Biochemist: The target is RNA polymerase subunit sigma-70 from Thomasclavelia ramosa: MRIPKKNLTAEQSRIREDLENQLKYKGLDGKYFQDLVEDYIFLLVKKDTLQEDIDENGVRITTYNSKGLPIEKKNESYDLLLKYNQQMIKILEYLGIKPSENTVSGGSDDEL

The starting nanobody, numbered sequentially like the target, is: EVQLVESGGGLVQAGGSLRLSCVASGIDVELDAIAWYRQPPGNERDWVATIVGGVTMYADSVKGRFTVSRDNAKNTLYLQMNSLEPEDTATYYCWDVDTAIWGQGTLVTVSS

Here is the predicted structure of the unmutated complex.
Amino acid sequence: MRIPKKNLTAEQSRIREDLENQLKYKGLDGKYFQDLVEDYIFLLVKKDTLQEDIDENGVRITTYNSKGLPIEKKNESYDLLLKYNQQMIKILEYLGIKPSENTVSGGSDDEL
Amino acid sequence: EVQLVESGGGLVQAGGSLRLSCVASGIDVELDAIAWYRQPPGNERDWVATIVGGVTMYADSVKGRFTVSRDNAKNTLYLQMNSLEPEDTATYYCWDVDTAIWGQGTLVTVSS
Repeated sequence: MRIPKKNLTAEQSRIREDLENQLKYKGLDGKYFQDLVEDYIFLLVKKDTLQEDIDENGVRITTYNSKGLPIEKKNESYDLLLKYNQQMIKILEYLGIKPSENTVSGGSDDEL
Repeated sequence: EVQLVESGGGLVQAGGSLRLSCVASGIDVELDAIAWYRQPPGNERDWVATIVGGVTMYADSVKGRFTVSRDNAKNTLYLQMNSLEPEDTATYYCWDVDTAIWGQGTLVTVSS
């Protein structure tokens, strides 16, 4: 489902336009690629919501064990944010857009 | 008012199956990010599965055994749990990203 522009921040809307322009430049048309962009934008919108929770409450929270002693654990929003990031990177790979490929390739032993 | 109501829990033998439901009101499950969590007795809540737009993601411990799905007409999420093991014993919860609201939970007990 396509999120209406009015429900996106300016930055989220710009990112969608940039992705759509890259697809156009690559000649990648059809519903498969458009659906991947919409999935990416859905994840981005929800990721930004999770980030707002982390900014307010922190990445670690204090809870109490069965003996009433304080323990620290990861905020549920932080754990889920990491999962969203991993999936968003995977979608970019499916679109043929890699974050680290904007540099001149010299080739390295790790890549060969 | 936003509510999430889980149901479908019960006692099941190891190797069995259950389908959990999460009925939402006050939000649209198609436009939201709702995650399944579980809390084993005496332990913290653990992430299980998520559906966001057209994307499904699973914890490694349940991958291949559990399937999350959505029925937009009924505003309901499902968690199909197959090949259940005693370590799957927990209270299962829905959590909505946008509102940070939890459901009341539904208890699943897997006996050996």

Structural biologist: Every structure and outcome here is a computed prediction, with no binding measurements behind it.

Biochemist: The first candidate changes the nanobody's alanine 100 to lysine, in CDR3. What happens?

Structural biologist: Ala100 has no consistent target contact. Predicted affinity rises, making this the baseline. Lys100 reaches the target's Asp53, probably helped by its length and complementary charge.

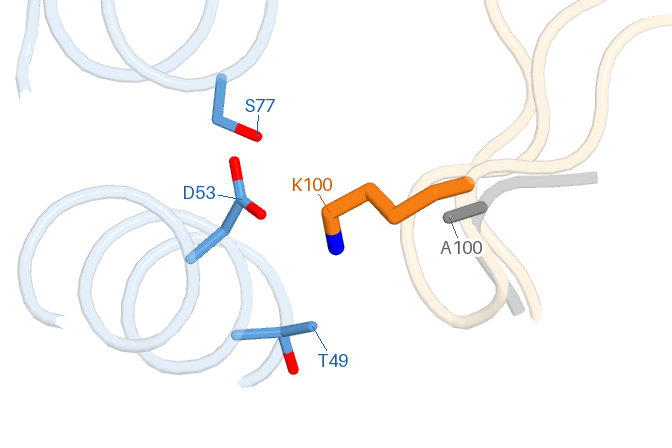
Alanine 100 to lysine near Thr49, Asp53 and Ser77, with the old side chain gray, the new orange and target residues blue. Throughout, dashed lines are the polar contacts of just the one model drawn; the text follows the consensus of the predictions, so the two can differ.

Biochemist: What about glutamate 30 to tyrosine with aspartate 98 to lysine?

Structural biologist: Glu30 in CDR1 touches target Met1, and Asp98 in CDR3 forms a salt bridge with target Lys46. Predicted affinity falls sharply, and no reliable binding arrangement emerges. Repulsion between the lysines is plausible, though either mutation could be responsible.

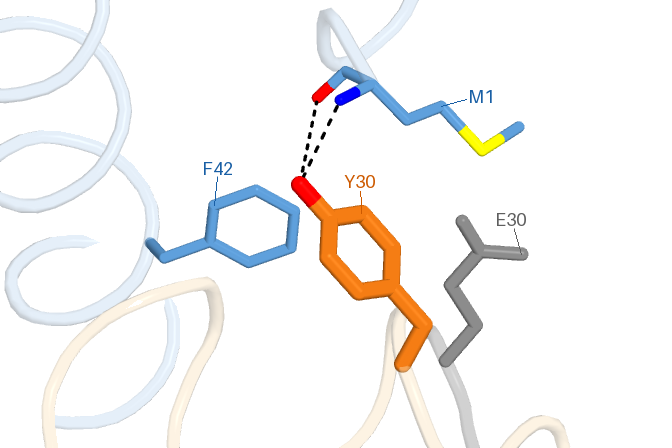
Glutamate 30 to tyrosine, beside target Met1 and Phe42.

Biochemist: And leucine 31 to isoleucine with threonine 50 to aspartate?

Structural biologist: Leu31 in CDR1 touches target Met1 and makes a backbone hydrogen bond to Lys46; Thr50 in CDR2 rests against target Tyr84. Predicted affinity is essentially unchanged, so the baseline stays. Ile31 preserves both contacts, while Asp50 adds a hydrogen bond to Tyr84, perhaps offset by the cost of burying a charge.

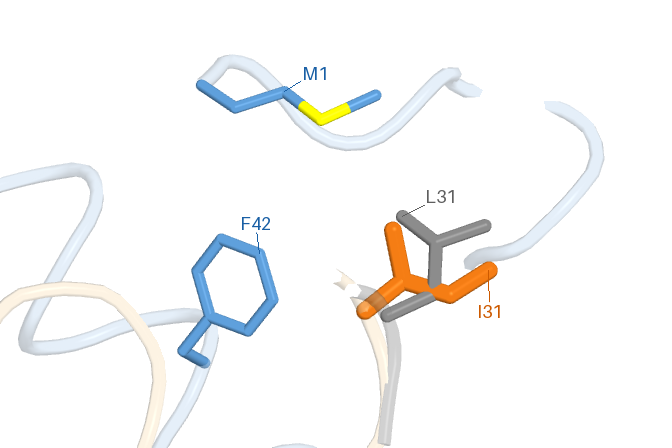
Leucine 31 to isoleucine, beside target Met1 and Phe42.

Biochemist: How does aspartate 98 to glutamine fare alone?

Structural biologist: It replaces the acidic partner of target Lys46 with a longer, neutral amide. There is a large fall in predicted affinity, and the nanobody's placement becomes uncertain. That suggests the salt bridge anchors the interface.

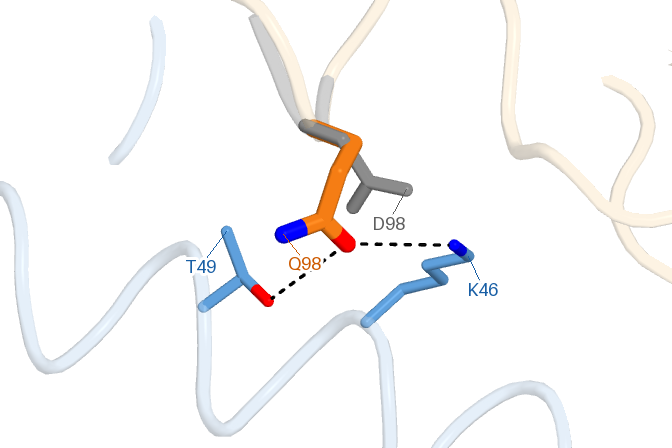
Aspartate 98 to glutamine, near target Lys46 and Thr49.

Biochemist: Suppose CDR2 changes glycine 53 to leucine and glycine 54 to asparagine?

Structural biologist: Gly53 grazes target Asp39 and Phe42, and Gly54's backbone hydrogen-bonds to Asp39. Predicted affinity falls. Yet Leu53 contacts target Arg2, Glu38, Asp39 and Phe42, and Asn54 hydrogen-bonds to Asp39. The contacts don't explain the loss; the turn may need glycine's backbone freedom.

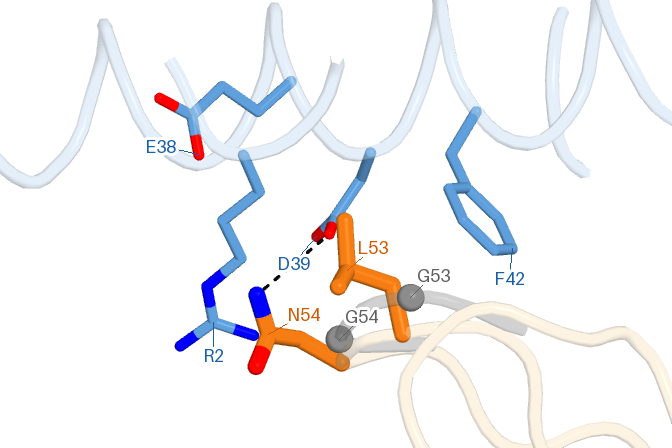
Glycine 53 to leucine and glycine 54 to asparagine, with target Arg2, Glu38, Asp39 and Phe42.

Biochemist: What of alanine 33 to isoleucine with glycine 53 to arginine?

Structural biologist: Ala33 in CDR1 lies against target Lys46, while Gly53 skims Asp39 and Phe42. Predicted affinity falls steeply, leaving no dependable model of the complex. Either larger side chain might crowd the interface.

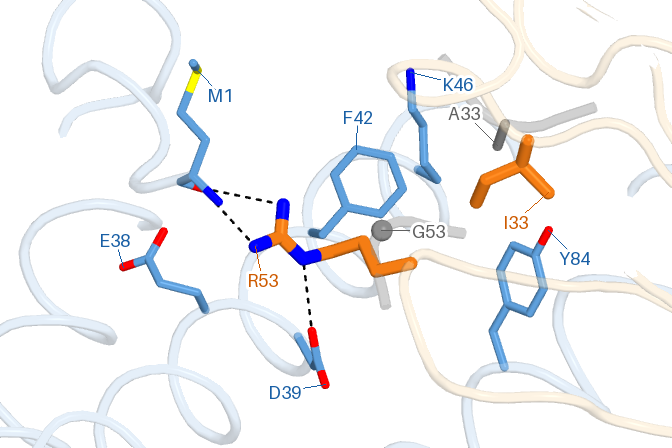
Alanine 33 to isoleucine and glycine 53 to arginine, around target Asp39, Phe42, Lys46 and Tyr84.

Biochemist: And alanine 33 to glutamine with valine 97 to alanine?

Structural biologist: Ala33 meets target Lys46, and Val97 in CDR3 meets target Leu50. Predicted affinity rises, and both mutations join the baseline. Gln33 lies against the target's Lys46, Leu50 and Tyr84, hydrogen-bonding to Thr49 and Tyr84. Ala97 hardly reaches Leu50 and may make room for the glutamine. The nanobody's Lys100 also gains a salt bridge to Asp53, although Gly54 loses its hydrogen bond.

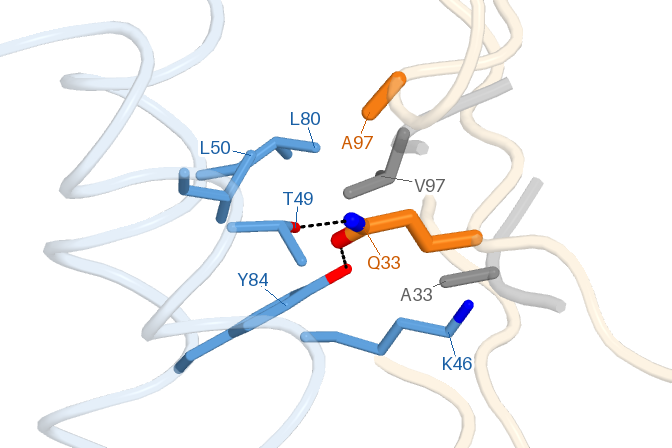
Alanine 33 to glutamine and valine 97 to alanine, among target Lys46, Thr49, Leu50, Leu80 and Tyr84.

Biochemist: What does tryptophan 95 to serine do alongside aspartate 98 to glutamine?

Structural biologist: Trp95 in CDR3 covers target Glu76 and Leu80, and Asp98 pairs with Lys46. Predicted affinity falls a long way. Ser95 makes no lasting contact, while Gln98 hydrogen-bonds to target Thr49, apparently too little compensation for the lost packing and salt bridge.

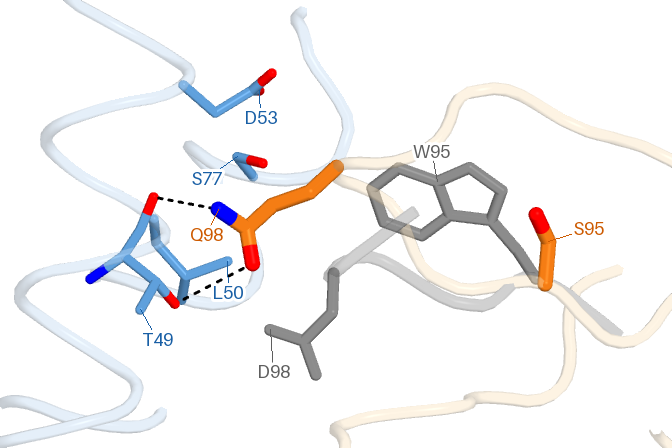
Tryptophan 95 to serine and aspartate 98 to glutamine near target Thr49, Leu50, Asp53 and Ser77, with the old binder overlaid on the new pose.

Biochemist: And aspartate 98 to leucine?

Structural biologist: The partner of target Lys46 becomes hydrophobic, and predicted affinity falls sharply. Leu98 finds no stable contact, the nanobody shifts, and its Gln33 loses the bond to Thr49. The salt bridge seems to help position its neighbors.

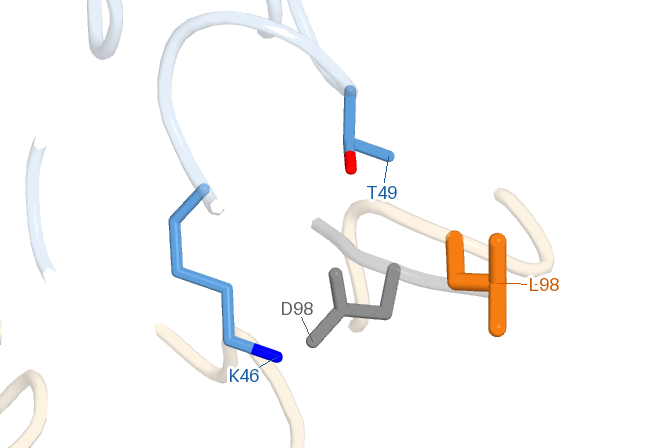
Aspartate 98 to leucine, near target Lys46 and Thr49.

Biochemist: How about glutamate 30 to phenylalanine with methionine 57 to aspartate?

Structural biologist: Glu30 touches target Met1; Met57 in CDR2 spans target Lys83, Tyr84 and Gln87. The fall in predicted affinity is large, with no convincing docked arrangement. A short, charged aspartate probably cannot replace methionine's packing, though its effect isn't isolated.

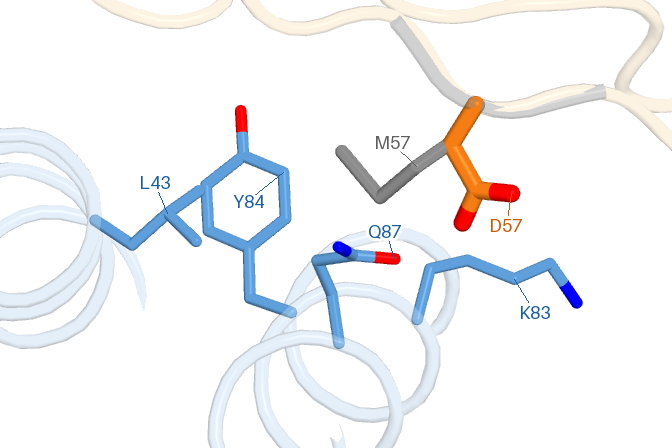
Methionine 57 to aspartate, overlaid on the earlier pose, with target Leu43, Lys83, Tyr84 and Gln87.

Biochemist: What follows from glutamine 33 to glycine and lysine 100 to serine?

Structural biologist: Gln33 bonds to target Thr49 and Tyr84, and Lys100 pairs with target Asp53. Predicted affinity falls. Both replacements only brush the target, presumably too short to sustain those interactions.

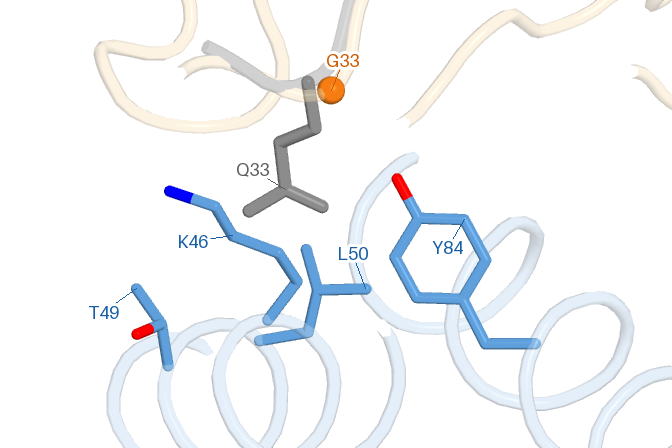
Glutamine 33 to glycine, among target Lys46, Thr49, Leu50 and Tyr84.

Biochemist: And leucine 31 to isoleucine combined with aspartate 98 to glutamine?

Structural biologist: Both original residues engage target Lys46, and Leu31 also touches Met1. This candidate's predicted affinity falls. Ile31 keeps the backbone bond but leaves Met1, and Gln98 has no regular partner. The missing salt bridge is again the likely cause.

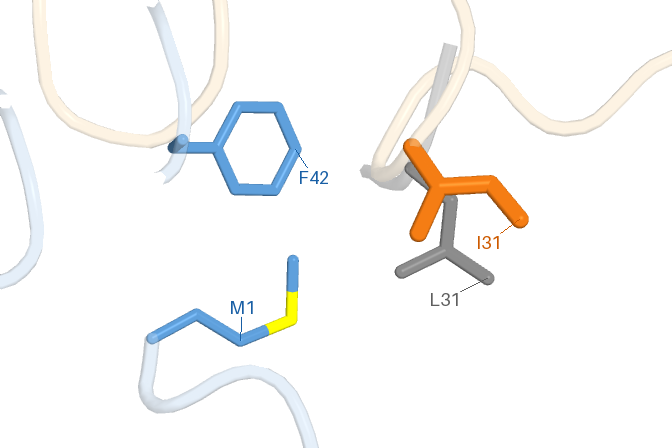
Leucine 31 to isoleucine, with target Met1 and Phe42.

Biochemist: What about glutamate 30 to valine with threonine 50 to phenylalanine?

Structural biologist: Glu30 contacts target Met1, while Thr50 now only skims target Leu80 and Tyr84. Predicted affinity holds about level, and neither mutation is kept. Val30 grazes target Phe42, and Phe50 settles against Lys83 and Tyr84. The nanobody's Met57 loses Tyr84, so gains and losses may cancel.

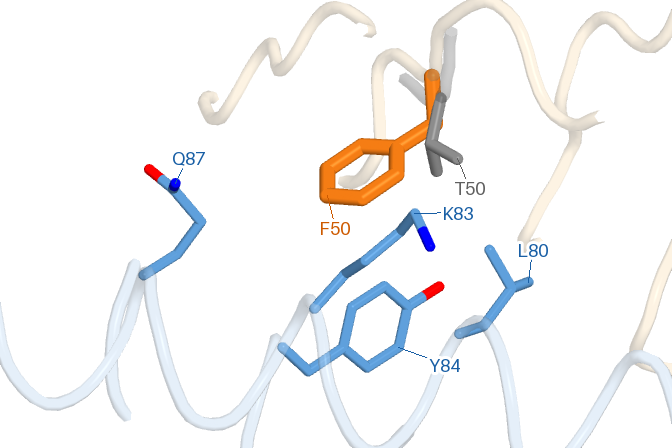
Threonine 50 to phenylalanine, facing target Leu80, Lys83, Tyr84 and Gln87.

Biochemist: And threonine 50 to serine with tryptophan 95 to methionine?

Structural biologist: Thr50 lightly contacts target Leu80 and Tyr84; Trp95 rests on Glu76 and Leu80. Predicted affinity rises, and this pair enters the baseline. Ser50 just reaches Leu80, Met95 retains Glu76, and Lys100 gains a hydrogen bond to target Asn75, while the nanobody's Tyr37 loses one to Asp79. Smaller side chains may let CDR3 settle better, but neither mutation can be credited alone.

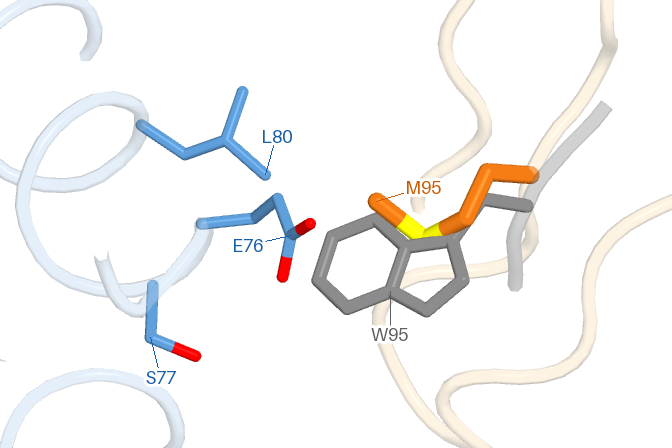
Tryptophan 95 to methionine, beside target Glu76, Ser77 and Leu80.

Biochemist: How does glutamine 33 to methionine fare with valine 52 to tyrosine?

Structural biologist: Gln33 hydrogen-bonds to target Thr49 and Tyr84, and Val52 in CDR2 nestles among target Phe42, Leu43, Lys46 and Tyr84. Predicted affinity falls heavily, and no trustworthy pose remains. Methionine lacks the bonding amide, and tyrosine may overfill valine's space.

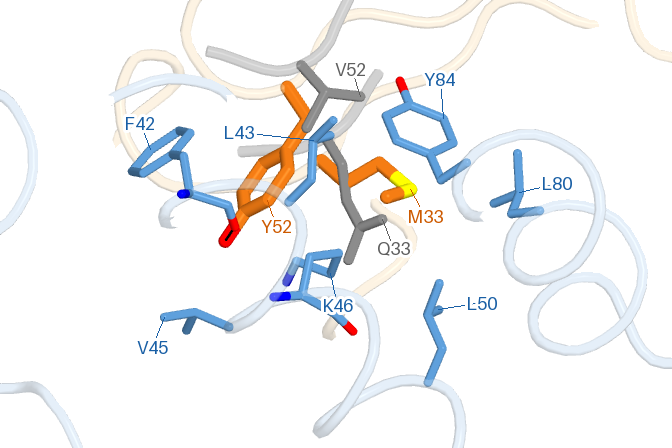
Glutamine 33 to methionine and valine 52 to tyrosine, among target Phe42, Leu43, Lys46, Leu50 and Tyr84.

Biochemist: What about valine 55 to histidine?

Structural biologist: Val55 in CDR2 sits against target Asp39, Leu43 and Gln87. Predicted affinity falls sharply. His55 keeps those contacts, reaches target Ile91 and hydrogen-bonds to Asp39 and Gln87, so the contacts leave this result unexplained.

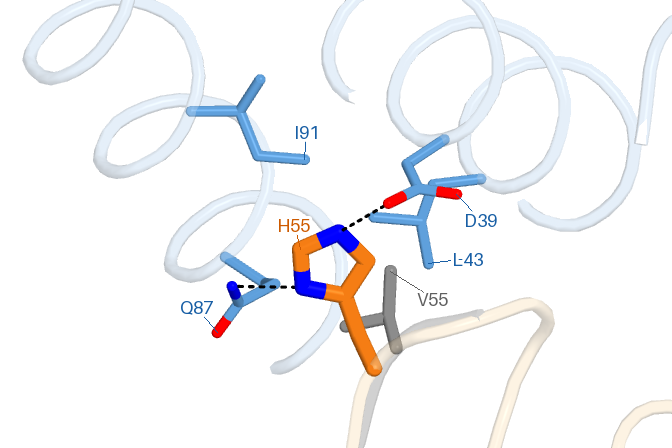
Valine 55 to histidine, with target Asp39, Leu43, Gln87 and Ile91.

Biochemist: And glutamine 33 to phenylalanine?

Structural biologist: Gln33 combines packing against target Lys46, Leu50 and Tyr84 with bonds to Thr49 and Tyr84. A steep fall in predicted affinity follows. Phe33 retains the packing and adds target Leu80, but loses the hydrogen bonds, suggesting that hydrophobic bulk cannot replace them.

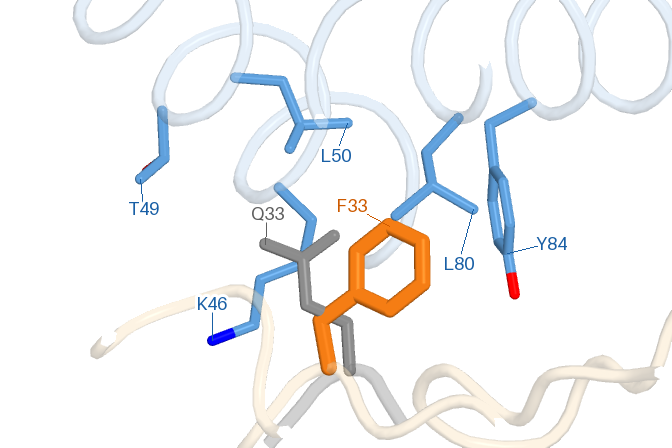
Glutamine 33 to phenylalanine, among target Lys46, Thr49, Leu50, Leu80 and Tyr84.

Biochemist: What happens with aspartate 32 to glutamate and glycine 53 to arginine?

Structural biologist: Asp32 in CDR1 grazes target Lys46, and Gly53 grazes target Phe42. Predicted affinity falls. Glu32 stays peripheral, while Arg53 forms salt bridges with target Asp35 and Asp39, and the nanobody's Val52 loses Lys46. Giving up glycine's flexibility may cost more than the bridges return.

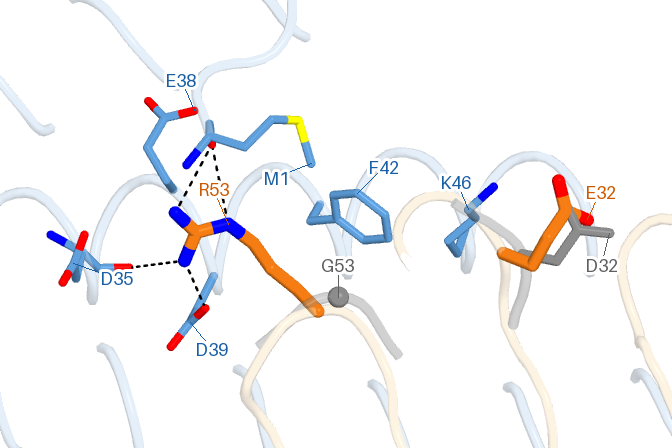
Aspartate 32 to glutamate and glycine 53 to arginine, near target Met1, Asp35, Asp39, Phe42 and Lys46.

Biochemist: Which design is best overall?

Structural biologist: The one carrying alanine 33 to glutamine, threonine 50 to serine, tryptophan 95 to methionine, valine 97 to alanine and alanine 100 to lysine. Its interface is confidently modelled, and its predicted affinity is far above the start's: EVQLVESGGGLVQAGGSLRLSCVASGIDVELDQIAWYRQPPGNERDWVASIVGGVTMYADSVKGRFTVSRDNAKNTLYLQMNSLEPEDTATYYCMDADTKIWGQGTLVTVSS

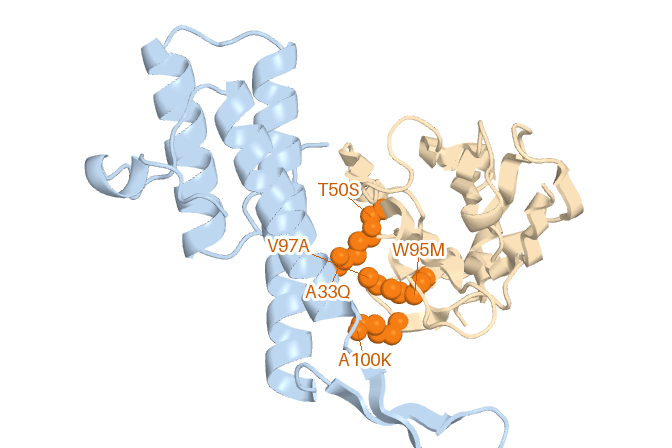
The final complex, with the target pale blue, the binder pale orange and mutated side chains as orange spheres.

Biochemist: So what does this target want from a binder?

Structural biologist: The predictions favor well-placed polar anchors on the nanobody: aspartate at 98 for target Lys46, glutamine at 33 for Thr49 and Tyr84, and lysine at 100 for Asp53, Asn75 and Ser77. Alongside them, they favor modest hydrophobic side chains, with the binder's Val52, Val55 and Met57 covering the helical surface around target Phe42, Leu43, Tyr84 and Gln87. Smaller residues at binder positions 50, 95 and 97 are supported only as parts of paired mutations.

They argue against removing the charge at 98, putting hydrophobic bulk at 33, introducing rings at 52 or 55, or enlarging Gly53, although the evidence at 52 and 53 also comes from pairs. Extra contacts alone do not reliably raise predicted affinity.